A nanobody against the tautomerase PptA, mutation by mutation

A lone arginine stands among aspartates, glutamates and valines on a mostly helical face of phenylpyruvate tautomerase PptA from Ilumatobacter fluminis. That face was the target for a nanobody of 115 residues. Nothing was tested at the bench: every structure and every effect on binding described here is a model's prediction.

Target sequence: MPIANCFVRSDIGPIDVDRVVEVWSVVSGVADEEMTVNVVRGEQGGKRYAATASLTLPSLWSGDDVERLATGLSQALADATGAAADSILVITTLIPSGSVVEAGHLVHW

Starting nanobody: EVQLVESGGGLVQAGESLRLSCAASGSTSGITSSGWYRQPPGKQREGVAAIMSDGGMAYAESVKGRFAISKANAKNTVYLQMNSLRPEDTAVYYCKVNRLGKNYWGQGTQVTVSS

This is the structural model for those sequences.
Amino acid sequence: MPIANCFVRSDIGPIDVDRVVEVWSVVSGVADEEMTVNVVRGEQGGKRYAATASLTLPSLWSGDDVERLATGLSQALADATGAAADSILVITTLIPSGSVVEAGHLVHW
Amino acid sequence: EVQLVESGGGLVQAGESLRLSCAASGSTSGITSSGWYRQPPGKQREGVAAIMSDGGMAYAESVKGRFAISKANAKNTVYLQMNSLRPEDTAVYYCKVNRLGKNYWGQGTQVTVSS
């Protein structure tokens, strides 16, 4: 259940979300069927990025998996936007067991 | 519809090489990516390598420098060259193609690497 909520600066062209998932899955080693990538385009102020992403992960992922998922998402967004890696920001949040409702049920791990 | 046929799997010793092939047939226009996934024993399926229609490539960190993906567009075939194989590479390897936003999968080919 890796969930990526991505905000892409509006002057970047359309994003191929299927390409983002493919690159992310391959570089992270996590199956693409477990991933969700949401992309919204809009305006930024202050320090500008080509893309920022909030990556939400269940706390059950190992530290190595978290690192691969976060860095892999940064690579996938850089590829999809055509932007330099230093213009991509990924912030990861680990959420505890019992913080997810899926299909109407609390999820525990 | 896209049909995928994998070949080239087998049993090898650690340090040896294998080359996997995936031949695509049917409605092959509009393929945006082709790739290889693997399912190790008792684990979830994981990405290995992908090649995009523009030639861009992606690799899992665990295989970088050892595996190489390539394609022969005239043959509608994608290859995975696997060098310096390790016991941890033991898995069923699946070919995958994305066409017009839909994934198509091969039946899988077993790769077993003994120590």

Residues are numbered sequentially along each chain, not by an antibody scheme, and all mutations were in the binder. In the starting model, that arginine, target R19, formed a salt bridge with binder D54 and lay against binder M52. Binder K96 paired with target E22 and D32, and binder R45 with target E33. Each design was built on the best one so far, called the current lead, beginning with this nanobody.

Design 1. Y59->F in CDR2 was combined with G101->V in CDR3. Y59 had grazed target V26 and V27, and G101 had only just reached target D18. Predicted binding after these mutations was far worse than that of the current lead. The variant could not be placed reliably on the target, so no contacts showed whether the missing hydroxyl or the added branched side chain was responsible.

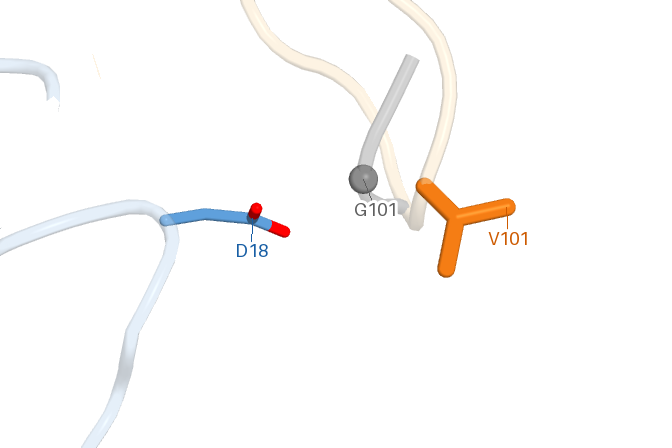
G101->V is laid onto the earlier design's pose beside target D18, with the old side chain gray, the new one orange and the target residue blue. Each close-up shows one of several predicted models, with close polar atoms joined by dashes; the text follows the consensus of the predictions, so the two can differ.

Design 2. G101->Y alone put a large aromatic side chain where glycine had skimmed target D18. With it introduced, the model gave much looser binding. No dependable pose emerged, but the loss belonged to this single mutation. A bulky, uncharged ring was perhaps a poor neighbour for the aspartate's carboxylate.

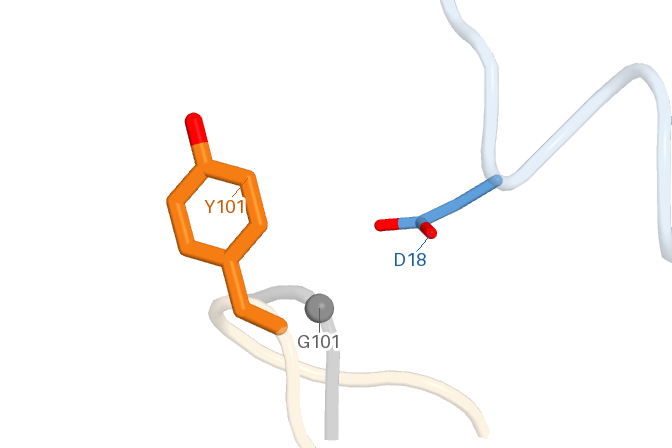
G101->Y is laid onto the earlier design's pose beside target D18.

Design 3. S33->T in CDR1 came with G101->N. The old residues had made glancing contact with target E22 and D18, respectively. The prediction placed the pair below the current lead. Both were modest changes to neutral, polar side chains, and with the binding geometry uncertain, the cause of the loss stayed open.

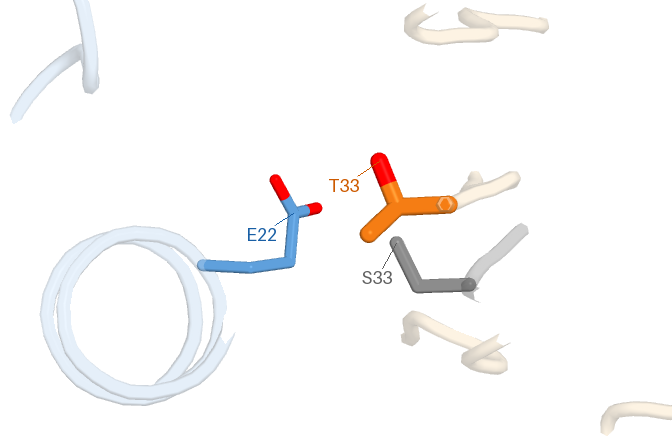
S33->T is shown with target E22.

Design 4. S33->R and M52->D changed a serine at the edge of target E22 and a CDR2 methionine resting on target R19. This variant was predicted to be a far worse binder than the current lead, and its pose was unresolved. On paper, each new charge complemented a target neighbour. One possible explanation is that the charges did not line up well enough to repay the cost of shedding water and giving up the methionine's packing.

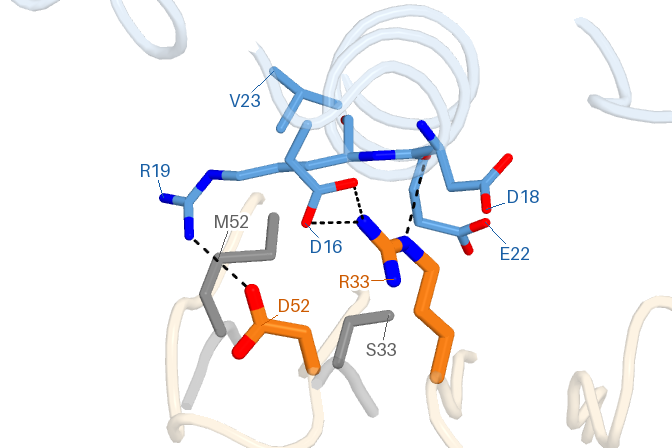
M52->D and S33->R are shown with target D16, D18, R19, E22 and V23.

Design 5. M57->A shortened a CDR2 residue that had no persistent contact with the target. In the model, the variant behaved as a compromised binder. It had no trustworthy pose, and contacts did not explain the loss. The methionine may have helped to support its own loop.

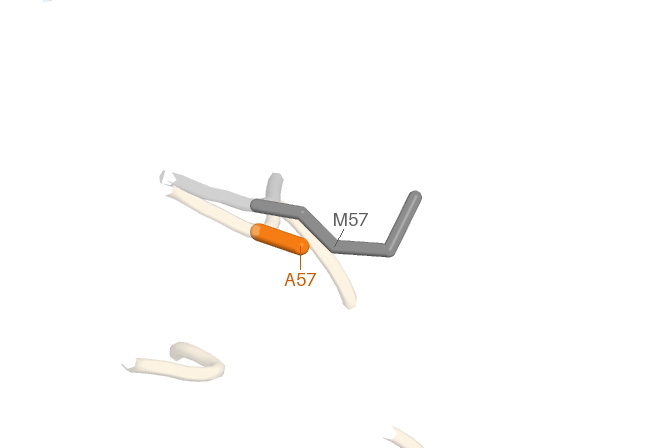
M57->A is shown with no target residue near enough to draw.

Design 6. Y59->M exchanged the ring that brushed target V26 and V27 for a flexible, nonpolar chain. Computed against the current lead, the outcome was about flat for binding, and the mutation was not kept. Methionine touched the same valines just as lightly, suggesting that this peripheral contact did not require an aromatic ring.

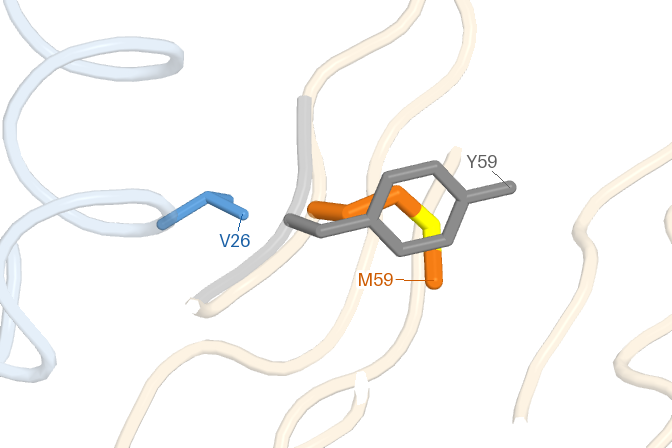
Y59->M is shown with target V26.

Design 7. D54->N in CDR2 was paired with N103->R in CDR3. D54 had formed the salt bridge to target R19, and N103 a hydrogen bond to target D32. Modelled binding afterwards was worse than that of the current lead, and no clear pose was found. Removing the charge opposite R19 was a plausible cost, although it could not be separated from the effect of the longer side chain at binder position 103.

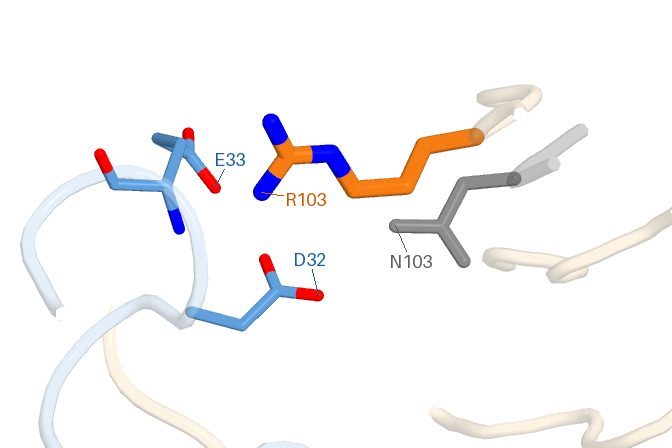
N103->R is shown with target D32 and E33.

Design 8. A58->F enlarged a CDR2 alanine that sat against target V23 and V26. Introducing it gave tighter predicted binding, and this design became the current lead. The phenylalanine lay against target V23 and reached target D79. Its ring probably covered more of the valine-rich surface than a methyl group could, and burying nonpolar surface generally favors association.

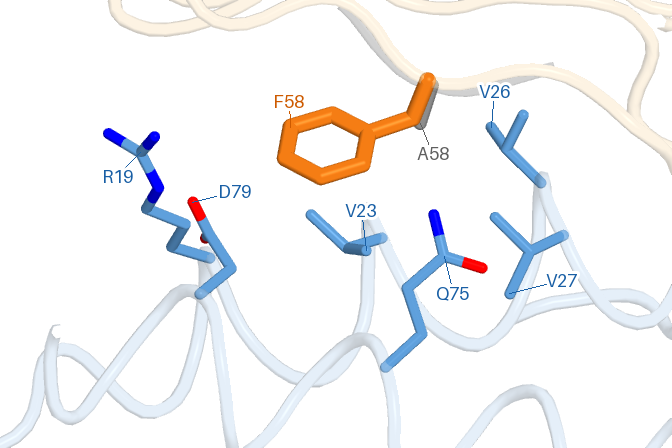
A58->F is shown with target R19, V23, V26, V27, Q75 and D79.

Design 9. S33->E was made together with F58->L. S33 had lightly touched target E22, while F58 had rested on target V23 and D79. The calculation put this variant far below the current lead, without settling on a pose. A glutamate near target E22 could have been repelled, and leucine offered less surface than phenylalanine, so either mutation might have contributed.

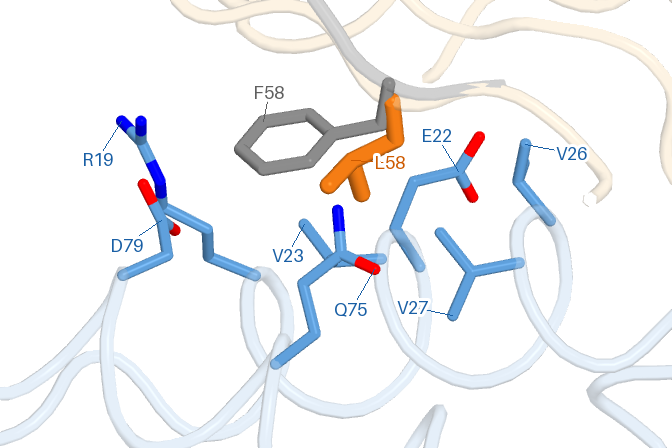
F58->L is laid onto the earlier design's pose among target R19, E22, V23, V26, V27, Q75 and D79.

Design 10. S29->D and T32->G altered CDR1 residues that had no lasting contact with the target. The variant was a better predicted binder than the current lead, and both mutations were carried forward. Neither new residue engaged the target steadily, so contacts did not account for the gain. A change in the loop's shape or flexibility was one possibility.

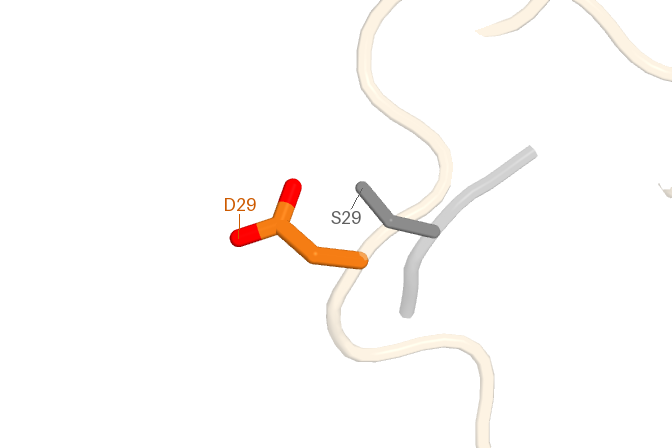
S29->D is shown with no target residue near enough to draw.

Design 11. S33->F was combined with G55->D in CDR2. The serine had grazed target E22, and the glycine had no regular partner on the target. The variant behaved as an improved binder in the model and became the current lead. F33 spread across target D18, R19 and E22, while D55 made no steady contact. Binder K96 gained packing against target E22, binder M52 lost it, and the hydrogen bonds from binder Y37 to target S25 and from binder N103 to target D32 disappeared. Charged side chains have nonpolar stems on which a ring can lie, which may explain the gain, though neither mutation was tried alone.

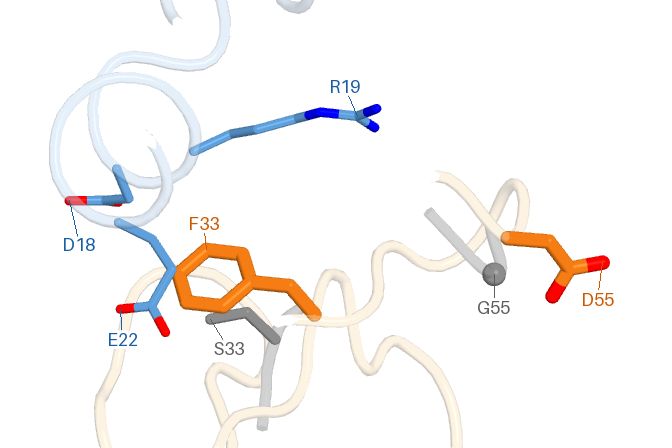
S33->F and G55->D are shown with target D18, R19 and E22.

Design 12. G30->N in CDR1 accompanied G101->R. G30 had no stable target contact, and G101 lay at the fringe of target D18. Computed against the current lead, the outcome was positive for binding, and both mutations were kept. R101 lay along D18 and formed a salt bridge with it, whereas N30 found no steady partner. Arginine offered a complementary charge that valine, tyrosine and asparagine had lacked. That was a likely reason for the gain, although an indirect effect of N30 could not be excluded.

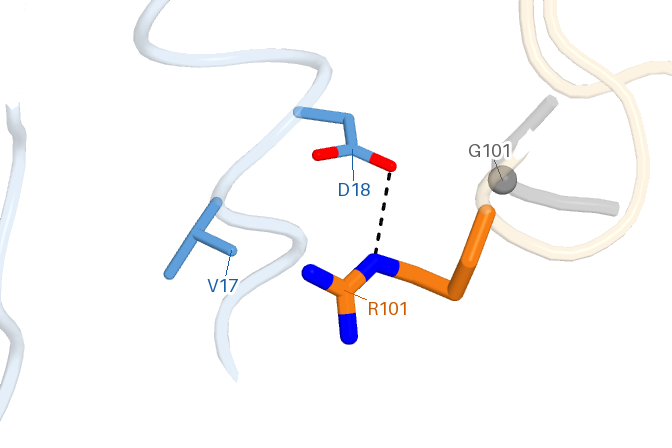
G101->R is shown with target V17 and D18.

Design 13. F33->L and R101->H replaced the ring lying over target D18, R19 and E22 and the arginine paired with target D18. Predicted binding after the change was far worse than that of the current lead. L33 still met D18 and R19 but no longer E22, and H101 made a hydrogen bond to D18 in place of the salt bridge. New packing of binder A50 on target V26 and binder M52 on target E22 did not compensate. Histidine is shorter than arginine and mostly neutral, so lost charge pairing, lost ring surface or both probably mattered.

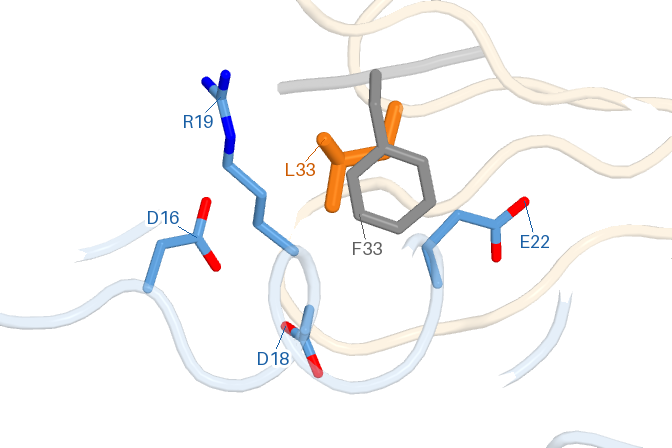
F33->L is shown with target D16, D18, R19 and E22.

Design 14. F33->S restored the original serine, alongside N98->Y in CDR3. F33 had covered target D18, R19 and E22, and N98 had both touched and hydrogen-bonded to target D18. With these mutations introduced, the model gave much looser binding. S33 only skimmed E22, while Y98 kept the kinds of contact that asparagine had made. Binder A50 lost its packing on target E22, as did binder R101 on target D18. Removal of the ring at position 33 seemed the simplest explanation, but the larger tyrosine might also have disturbed R101.

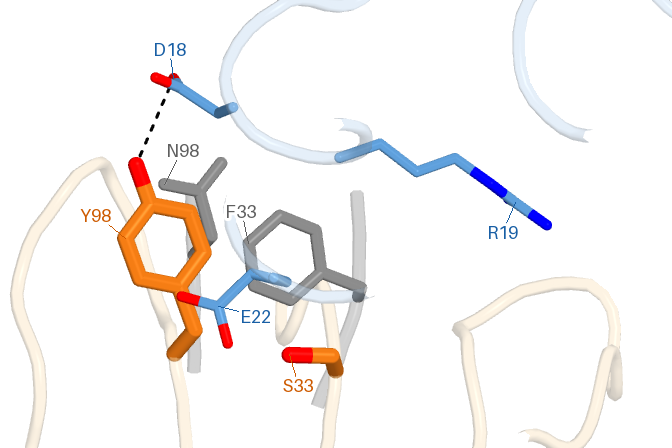
F33->S and N98->Y are shown with target D18, R19 and E22.

Design 15. F58->L and Y59->H changed adjacent CDR2 residues. In the current lead, F58 lay against target V23, V27 and D79, and Y59 brushed target V26 and V27. The prediction placed this variant far below the current lead. L58 retained only V23, and H59 just reached V26. Again, packing was lost between binder A50 and target E22 and between binder R101 and target D18. Since position 59 had tolerated methionine, leucine's shorter reach was the likelier cause, though histidine could have added its own penalty.

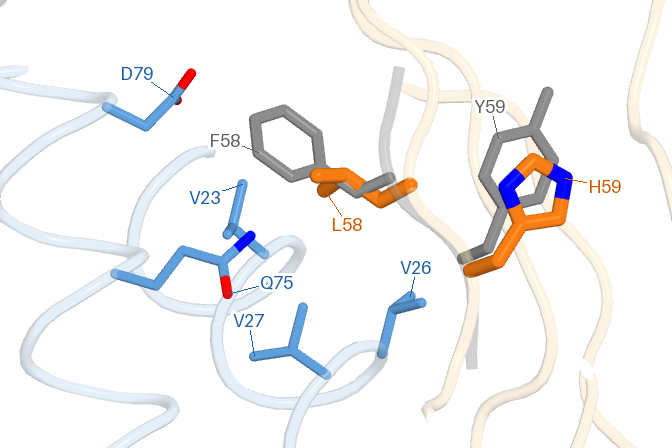
F58->L and Y59->H are shown with target V23, V26, V27, Q75 and D79.

Design 16. F33->L was now paired with Y59->R. F33 had rested across target D18, R19 and E22, and Y59 had lightly touched target V26 and V27. The variant was expected to be a far worse binder than the current lead. Both new residues kept their predecessors' partners, so the pattern of contacts did not explain the drop. Leucine may have fitted the same surface less well than a flat ring, or arginine's charge may have been unwelcome beside the valines.

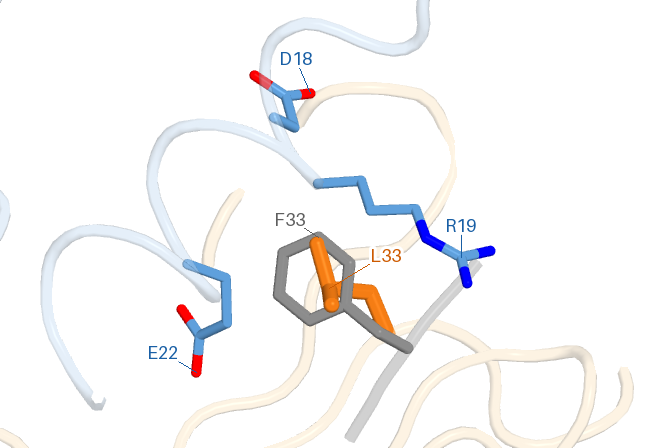
F33->L is shown with target D18, R19 and E22.

Design 17. K96->R and R101->Y were both in CDR3. K96 had formed salt bridges with target E22 and D32, and R101 had lain against target D18 and paired with its charge. In the model, the variant behaved as a severely compromised binder. R96 preserved the lysine's salt bridges, but Y101 only grazed target D16 and D18. Losing the charge pair at D18 was the more evident cost, although the bulkier arginine at position 96 was never assessed alone.

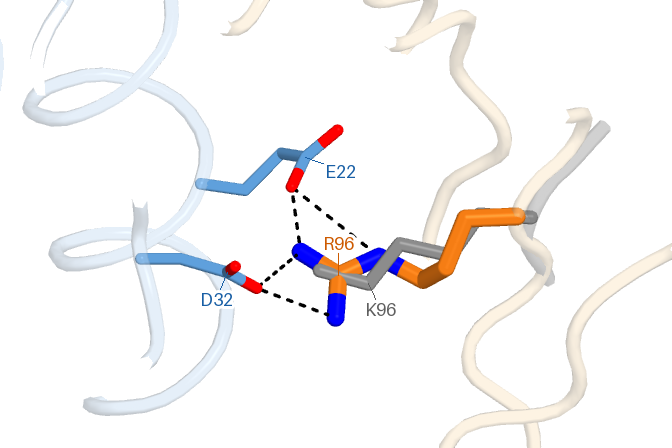
K96->R is shown with target E22 and D32.

The best design overall was design 12, which carried S29->D, G30->N, T32->G, S33->F, G55->D, A58->F and G101->R. Its predicted binding was far better than that of the starting nanobody, and its interface was modelled with confidence.

Final nanobody: EVQLVESGGGLVQAGESLRLSCAASGSTDNIGFSGWYRQPPGKQREGVAAIMSDDGMFYAESVKGRFAISKANAKNTVYLQMNSLRPEDTAVYYCKVNRLRKNYWGQGTQVTVSS

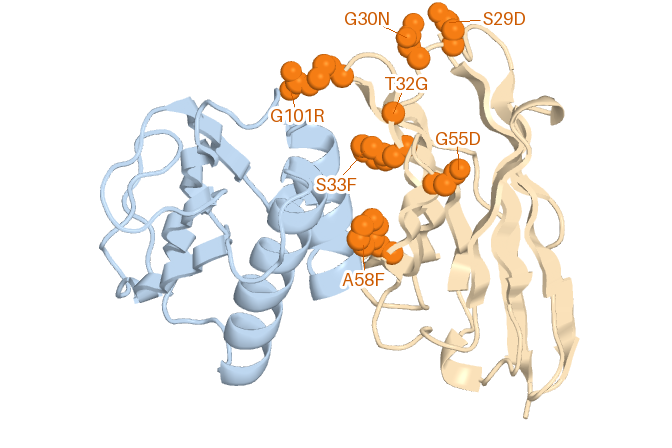
The whole final complex is shown with the target pale blue, the binder pale orange and the side chains that differ from the start as orange spheres.

For this target, the predictions favor aromatic packing combined with well-placed complementary charges. Phenylalanine at binder position 58, against target V23, V27 and D79, has the most direct support, because it improved predicted binding on its own. Phenylalanine at position 33, across target D18, R19 and E22, and arginine at position 101, paired with target D18, are also favored, although each arrived with a second mutation.

The rest of the modelled interface rests on residues present from the start. Binder K96 supplies positive charge to target E22 and D32, binder R45 does so to target E33, and binder D54 supplies negative charge to target R19. Binder Y37 and N98 hydrogen-bond to target E22 and D18, respectively, while binder A50 and M52 add nonpolar packing.

In the binder, the predictions argue against tyrosine at position 101 and alanine at position 57. On the weaker evidence of paired mutations, they also disfavor leucine in place of either phenylalanine, small polar or charged residues at position 33, other neutral residues at position 101, aspartate at position 52 and loss of the charge at position 54. The favored binder keeps both rings against the target's helical face and meets D18, R19, E22, D32 and E33 with opposite charges.